# Mutating a nanobody against a (p)ppGpp synthetase/hydrolase

The surface we are covering is mostly helical: a patch of leucines and alanines with arginines and an aspartate around its rim. It belongs to the bifunctional (p)ppGpp synthetase/guanosine-3',5'-bis(diphosphate) 3'-pyrophosphohydrolase.

Here is the target: MSTLERAIVVATRAHEGQYDKGGAAYILHPLRVMMQVSTPEQRIVAVLHDVIEDTPLTLSDLAREGFTLKILAALLALSRRDGESYEDFVVRLGCDPLARTVKMADLADNSDLSRIACPGPADLARLARYRQASAYLQALA

And here is our starting nanobody: QVQLVESGGGLVQAGGSLRLSCAASGFTFSDAILYWYRQAPGKEREWVAAIYIGTGSTEYADSVKGRFTISRDNAKNTVYLQMNSLKPEDTAVYYCYVVTYGRYWGQGTQVTVSA

Structure prediction before any mutation:
Amino acid sequence: MSTLERAIVVATRAHEGQYDKGGAAYILHPLRVMMQVSTPEQRIVAVLHDVIEDTPLTLSDLAREGFTLKILAALLALSRRDGESYEDFVVRLGCDPLARTVKMADLADNSDLSRIACPGPADLARLARYRQASAYLQALA
Amino acid sequence: QVQLVESGGGLVQAGGSLRLSCAASGFTFSDAILYWYRQAPGKEREWVAAIYIGTGSTEYADSVKGRFTISRDNAKNTVYLQMNSLKPEDTAVYYCYVVTYGRYWGQGTQVTVSA
């Protein structure tokens, strides 16, 4: 029941009408992240990784779709809490091997300078944080 | 502070039943996934059952399927493991393990199944 195809359908419907800063459909980001990872479980987590944070769907909604508890645990790890520092978030998600693998692909996609036309100080600070997070997670692997 | 208090262990004869409890506090119970693990002497810790608290969705290890039932009582912030048709190979320390925004182990409760 829980398949990669179903995950793509769920993510596409949930992100419908959302756009990135450059005006592209937001769903393209989770799809690129999905293509950067290799196992079916990794790809399901990758394509769904922003659904809880950026859409009205809940972890309970995803459970009702029939995704496994391992997938749900990874998605929970990838969801930043209110009031959680970015550093604490990265340390926490790093404890889940599935979440860690997907987050490294997510960070790689978010760090692609070719999609940032004129980076300002906020963009450069964000990129520095992403590089620090990626280095931390890579050292755990 | 997350606290996990297991109870309900003890000595039981083969074919008997026990119900384990894991009373939980210090986190949003509905956002948690709770696992039961067990560890027999000289063996590695093994997964037994899991429940997503939010929907009650459950998964079981093949060795216990049909004999054990995991359930929840959201009013008491408690998860149960009903263990029926117990066998001597079910003898172990049983641990509750909670995945929420963090990962937490209980102290364990001994289950001993006599022949």
């Amino acid at each position: 029941m829980s398949t990669l195809e179903r995950a793509i359908v769920v993510a596409t419907r949930a992100h419908e009408g959302q756009y990135d800063k450059g005006g592209a459909a937001y769903i393209l980001h989770p799809l690129r992240v999905m293509m950067q990872v290799s196992t079916p479980e990794q790809r399901i987590v990758a394509v769904l990784h922003d659904v809880i944070e950026d859409t009205p769907l809940t972890l309970s909604d995803l459970a009702r779709e029939g995704f496994t508890l391992k997938i749900l645990a990874a998605l929970l790890a990838l969801s930043r809490r209110d009031g959680e520092s970015y550093e604490d978030f990265v340390v926490r998600l790093g404890c889940d091997p599935l979440a860690r693998t997907v987050k490294m692909a997510d960070l790689a996609d978010n760090s692609d300078l070719s999609r940032i036309a004129c980076p300002g100080p906020a963009d450069l600070a964000r990129l520095a944080r992403y590089r620090q997070a990626s280095a931390y997670l890579q050292a755990l692997a | 502070q997350v606290q996990l208090v297991e109870s309900g262990g003890g000595l039981v004869q083969a074919g008997g039943s026990l119900r384990l409890s894991c009373a939980a506090s210090g986190f949003t119970f509905s956002d948690a996934i709770l696992y039961w693990y067990r560890q027999a002497p000289g063996k590695e810790r093994e997964w037994v059952a899991a429940i997503y608290i939010g929907t009650g969705s459950t998964e079981y290890a093949d060795s216990v399927k049909g004999r054990f039932t995991i359930s929840r009582d959201n009013a008491k912030n408690t998860v149960y493991l009903q263990m029926n048709s117990l066998k001597p190979e079910d003898t172990a320390v049983y641990y509750c393990y909670v995945v929420t925004y963090g990962r937490y182990w209980g102290q364990g409760t001994q289950v001993t199944v006599s022949a």

Numbering runs sequentially along each chain, without an antibody scheme. Every structure and binding effect here is a computational prediction, with no experiment behind it. Each step mutates the parent, meaning the best nanobody so far.

## Step 1: Y to H at position 52

We begin in CDR2, where Y52 lies against target L59, S60, A63 and L72 and hydrogen-bonds to S60. Swapped into the parent, histidine sharply impairs predicted binding. No reliable pose emerges; perhaps the smaller, more polar ring covers these leucines poorly.

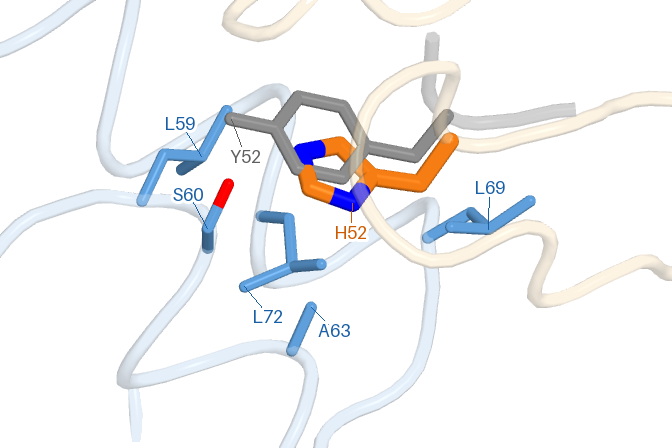
Y to H at position 52 beside target L59, S60, A63, L69 and L72, with the old side chain gray, the new orange and target residues blue. Dashes in these pictures mark polar contacts in a single prediction; the text counts only contacts that most of the models share.

## Step 2: D to A at position 31, I to K at 33, E to L at 59

The binder's D31 grazes target L76, I33 sits against target L69, L72 and A73, and E59 touches target L69 and hydrogen-bonds to its backbone. Note that this trio is expected to weaken the complex greatly. Its placement becomes uncertain. Burying lysine among leucines could be costly, as could losing the hydrogen bond.

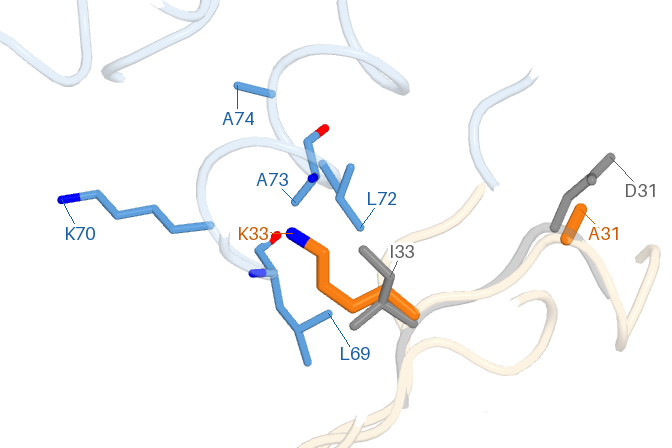
I to K at position 33 and D to A at 31, overlaid on the parent's pose near target L69, L72 and A73.

## Step 3: F to D at position 29

F29, in CDR1, has no lasting contact with the target. Following this mutation, the complex shows greatly improved predicted binding, and we have a new parent.

D29 makes no lasting contact here either. Binder D31 now meets target L59, while Y101 loses its backbone hydrogen bond to target R92. The loop may settle differently, but the contacts leave the gain unexplained.

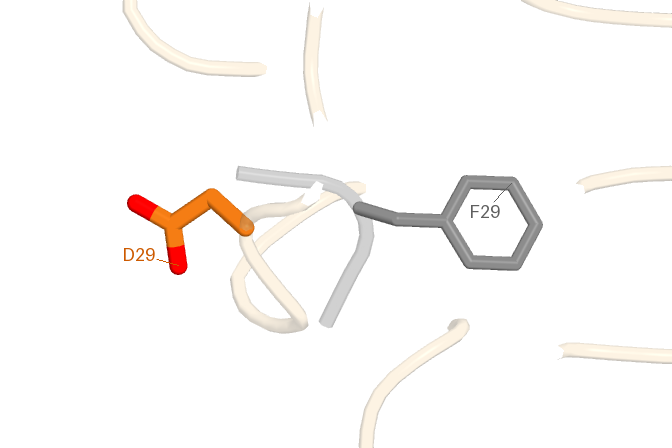
F to D at position 29, with no target residue close enough to draw.

## Step 4: V to A at position 99, Y to F at 101

In CDR3, V99 brushes target A73 and L76. Y101 rests on target L76, R81 and R92, its backbone hydrogen-bonded to R81. When both mutations enter the parent, predicted binding declines steeply.

A99 loses touch, and F101 only skims R81. Binder T100 picks up L76, but I33 releases target L69 and Y52 releases target L72. Trimming both side chains seems to loosen the wider interface.

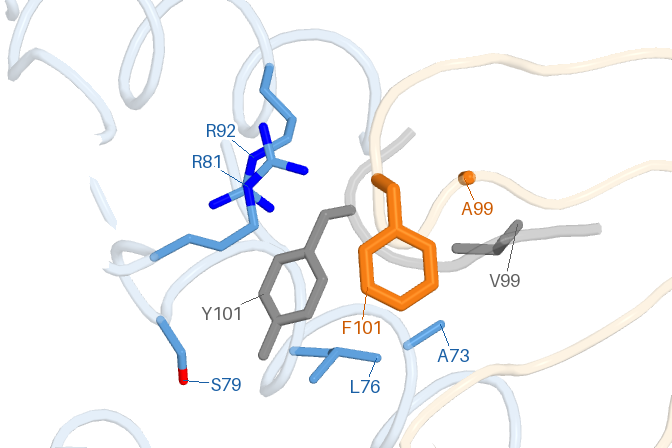
Y to F at position 101 and V to A at 99, with target A73, L76, R81 and R92.

## Step 5: Y to H at position 52, R to Q at 103

Y52 now hydrogen-bonds to both the side chain and backbone of target S60. R103 touches target C95 and forms a salt bridge with target D96. Swapped in together, these mutations badly impair modelled binding.

H52 keeps only its packing against L59 and S60. Q103 trades the salt bridge for packing and a hydrogen bond to the backbone of target R92. Given step 1, histidine may account for much of the loss.

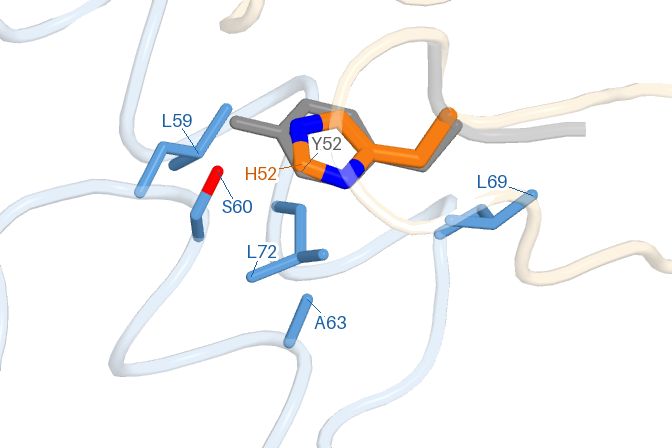
Y to H at position 52, with target L59, S60, A63 and L72.

## Step 6: I to F at position 51, Y to F at 101

I51 hardly reaches target L69, while Y101 spans target L76, R81 and R92. This pair is expected to weaken the complex severely, and no dependable pose remains. The missing hydroxyl may matter, or the bulkier residue 51 may distort CDR2.

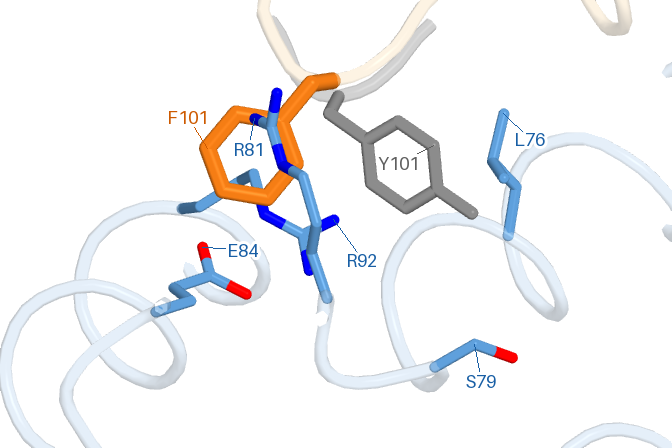
Y to F at position 101, overlaid on the parent's pose near target L76, R81 and R92.

## Step 7: Y to N at position 52

Back to the tyrosine covering target L59, S60, A63 and L72. Following the switch to asparagine, the complex shows heavily impaired predicted binding, with no settled pose. Asparagine can hydrogen-bond, but presumably lacks the ring's reach and nonpolar surface.

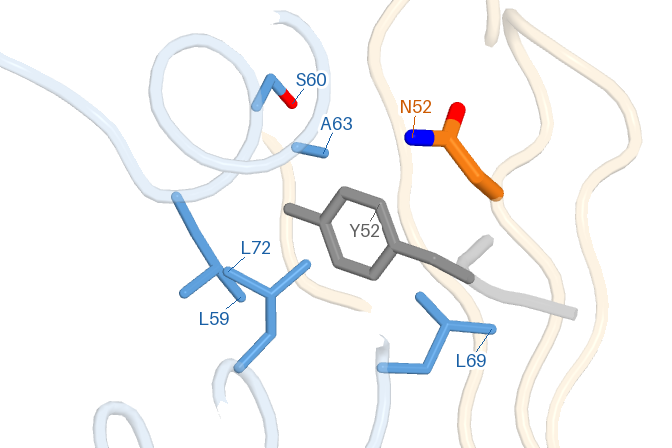
Y to N at position 52, with target L59, S60, A63 and L72.

## Step 8: T to V at position 100, Y to R at 101, R to E at 103

T100 grazes target L76, Y101 lies against target R81 and R92, and R103 pairs with target D96. When these mutations are introduced, computed binding falls sharply. The pose is unresolved, but repulsion is plausible: we have put arginine beside arginines and glutamate beside aspartate.

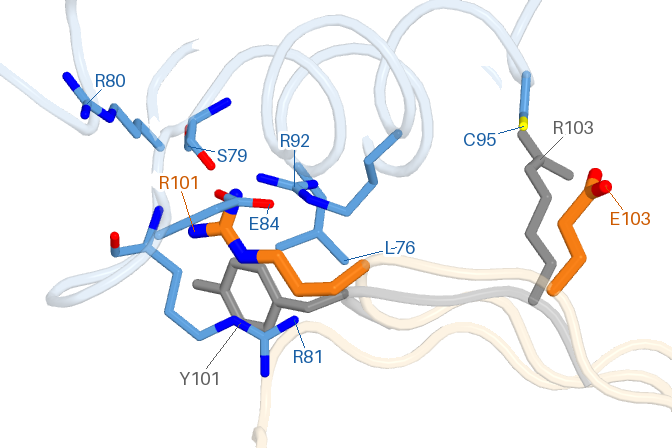
Y to R at position 101 and R to E at 103, overlaid on the parent's pose near target R81, R92 and C95.

## Step 9: D to F at position 31, Y to D at 101

D31 leans on target L59, and Y101 on target L76 and its neighboring arginines. Swapped into the parent, the pair strongly impairs predicted binding, leaving no trustworthy pose. Aspartate's charge may not make up for the lost ring, though F31 could also be responsible.

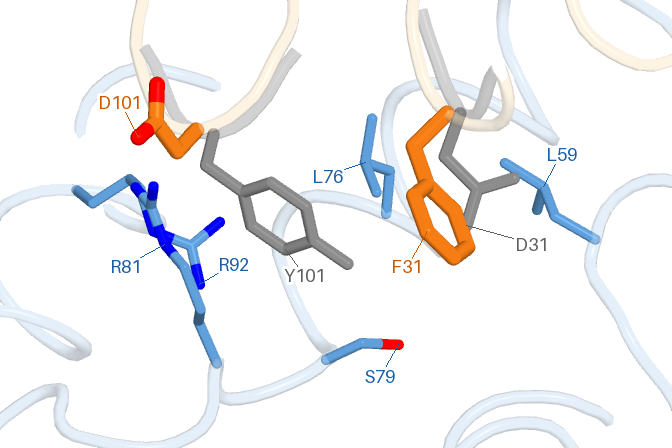
Y to D at position 101 and D to F at 31, overlaid on the parent's pose near target L59, L76, R81 and R92.

## Step 10: D to E at position 31, G to D at 102

D31 contacts target L59, and G102 just reaches target R92. These mutations are expected to weaken the complex.

Yet E31 keeps L59, and D102 gains a salt bridge with target R81. Binder Y52 shifts from target L72 to L69. Perhaps that shift, or losing glycine's flexibility, outweighs the new charge pair.

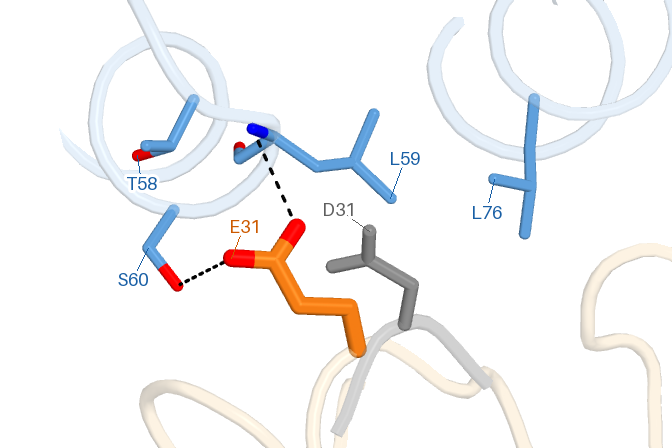
D to E at position 31, with target T58, L59, S60 and L76.

## Step 11: G to K at position 54, T to Y at 55, S to D at 57

T55 rests on target S60 and R64. G54 skims that same serine, and S57 skims target A63 and L69. Following these mutations, the complex shows much poorer predicted binding and no clear pose. Three larger side chains may crowd CDR2 against the helix.

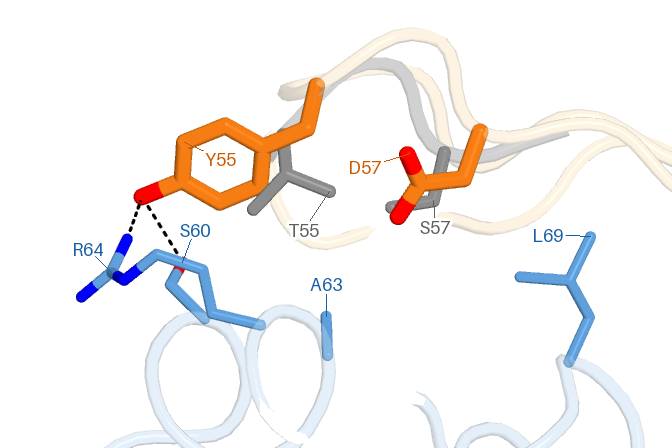
T to Y at position 55 and S to D at 57, with target S60, A63, R64 and L69.

## Step 12: T to V at position 55, S to A at 57, V to Y at 99

Again T55 meets target S60 and R64, while S57 lightly touches target A63 and L69, and V99 target A73 and L76. When these mutations are introduced, predicted binding improves, and this becomes the parent.

V55 keeps threonine's contacts, and A57 still grazes L69. Y99 packs against A73 and L76 and hydrogen-bonds to the A73 backbone and target D96. Binder R103 gains a hydrogen bond to the backbone of target R92. Tyrosine's reach is an attractive explanation, though we cannot separate the three mutations.

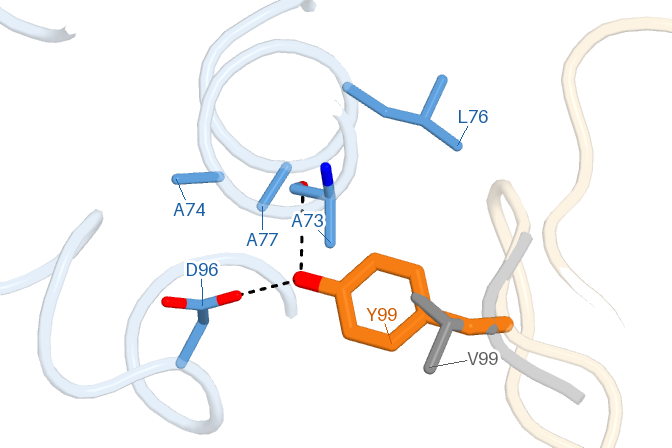
V to Y at position 99, with target A73, L76, A77 and D96.

## Step 13: G to M at position 54, Y to M at 99, Y to W at 101

G54 brushes target S60, Y99 links target A73 and D96, and Y101 covers target L76, R81 and R92. Swapped in, this set greatly impairs modelled binding.

M54 adds nothing. M99 touches target A73 and A77 but loses both hydrogen bonds, a likely cost. W101 packs against target L76, S79 and R81, its backbone bonding to R92, while I33 releases target L69.

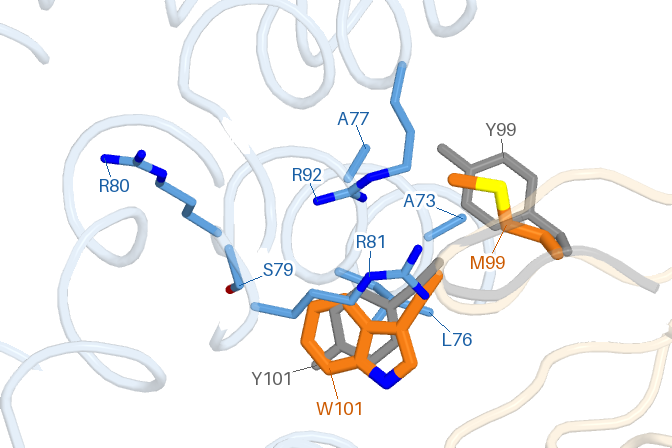
Y to W at position 101 and Y to M at 99, with target A73, L76, A77, S79, R81 and R92.

## Step 14: Y to W at position 52

Y52 still packs between target L59, A63 and L72 and bonds to target S60. Tryptophan is expected to weaken the complex drastically, and no convincing pose forms. With smaller and larger replacements both losing, the site appears to need tyrosine's particular shape and hydroxyl.

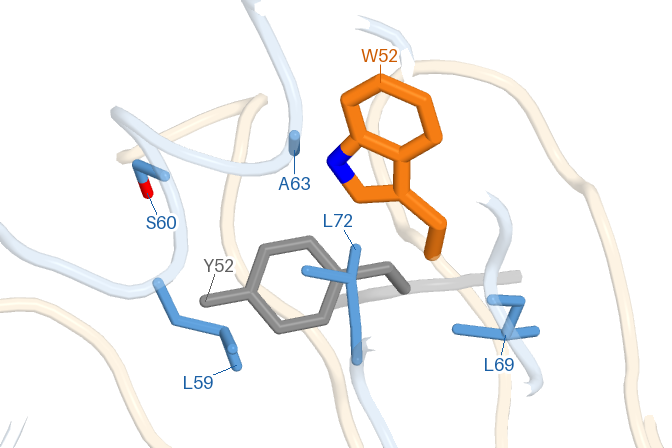
Y to W at position 52, with target L59, S60, A63 and L72.

## Step 15: L to F at position 34, T to S at 100

L34 makes no persistent target contact, and T100 grazes target L76 and R92. Following these mutations, the complex shows improved predicted binding, and we keep both.

F34 stays off the interface, and S100 only brushes L76. Binder Y99 loses its packing against L76, and R103 comes near the like-charged target R92. These contacts do not explain the gain.

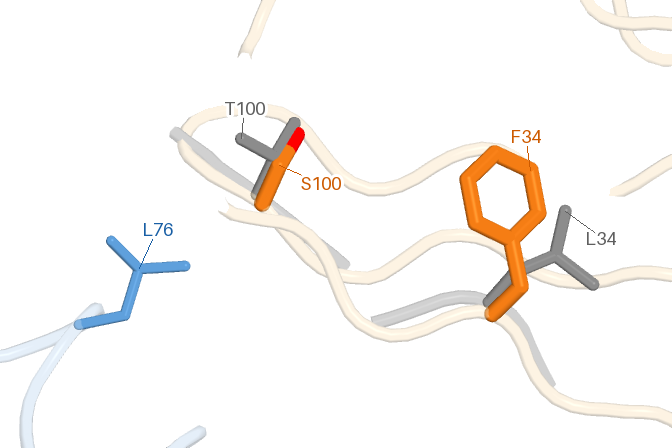
T to S at position 100 and L to F at 34, with target L76.

## What this target wants

The best design carries the mutations from steps 3, 12 and 15: QVQLVESGGGLVQAGGSLRLSCAASGFTDSDAIFYWYRQAPGKEREWVAAIYIGVGATEYADSVKGRFTISRDNAKNTVYLQMNSLKPEDTAVYYCYVYSYGRYWGQGTQVTVSA

Its predicted binding is far better than the starting nanobody's, and its modelled interface is confident. Here binder D29 forms a salt bridge with target R81.

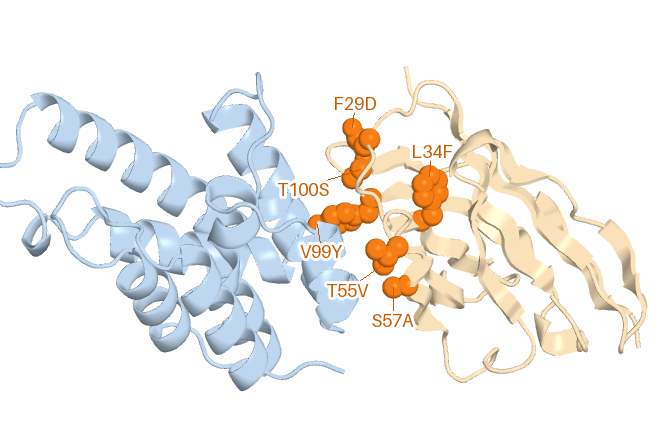
The final complex, with the target pale blue, the binder pale orange and side chains that differ from the start as orange spheres.

The predictions most clearly favor tyrosine at binder position 52, covering the leucines and bonding to target S60, and aspartate over phenylalanine at 29. With evidence only from combined mutations, they also favor nonpolar I33 on the hydrophobic patch, E59 bonding to the target L69 backbone, Y99 bridging target A73 and D96, and Y101 against target L76, R81 and R92. Binder R103 stays, bonded to the R92 backbone, and positions 54, 55 and 57 seem best kept compact.

The predictions argue against replacing the interface tyrosines, putting charge on the leucine patch, crowding CDR2, or assuming that an extra salt bridge makes a better design.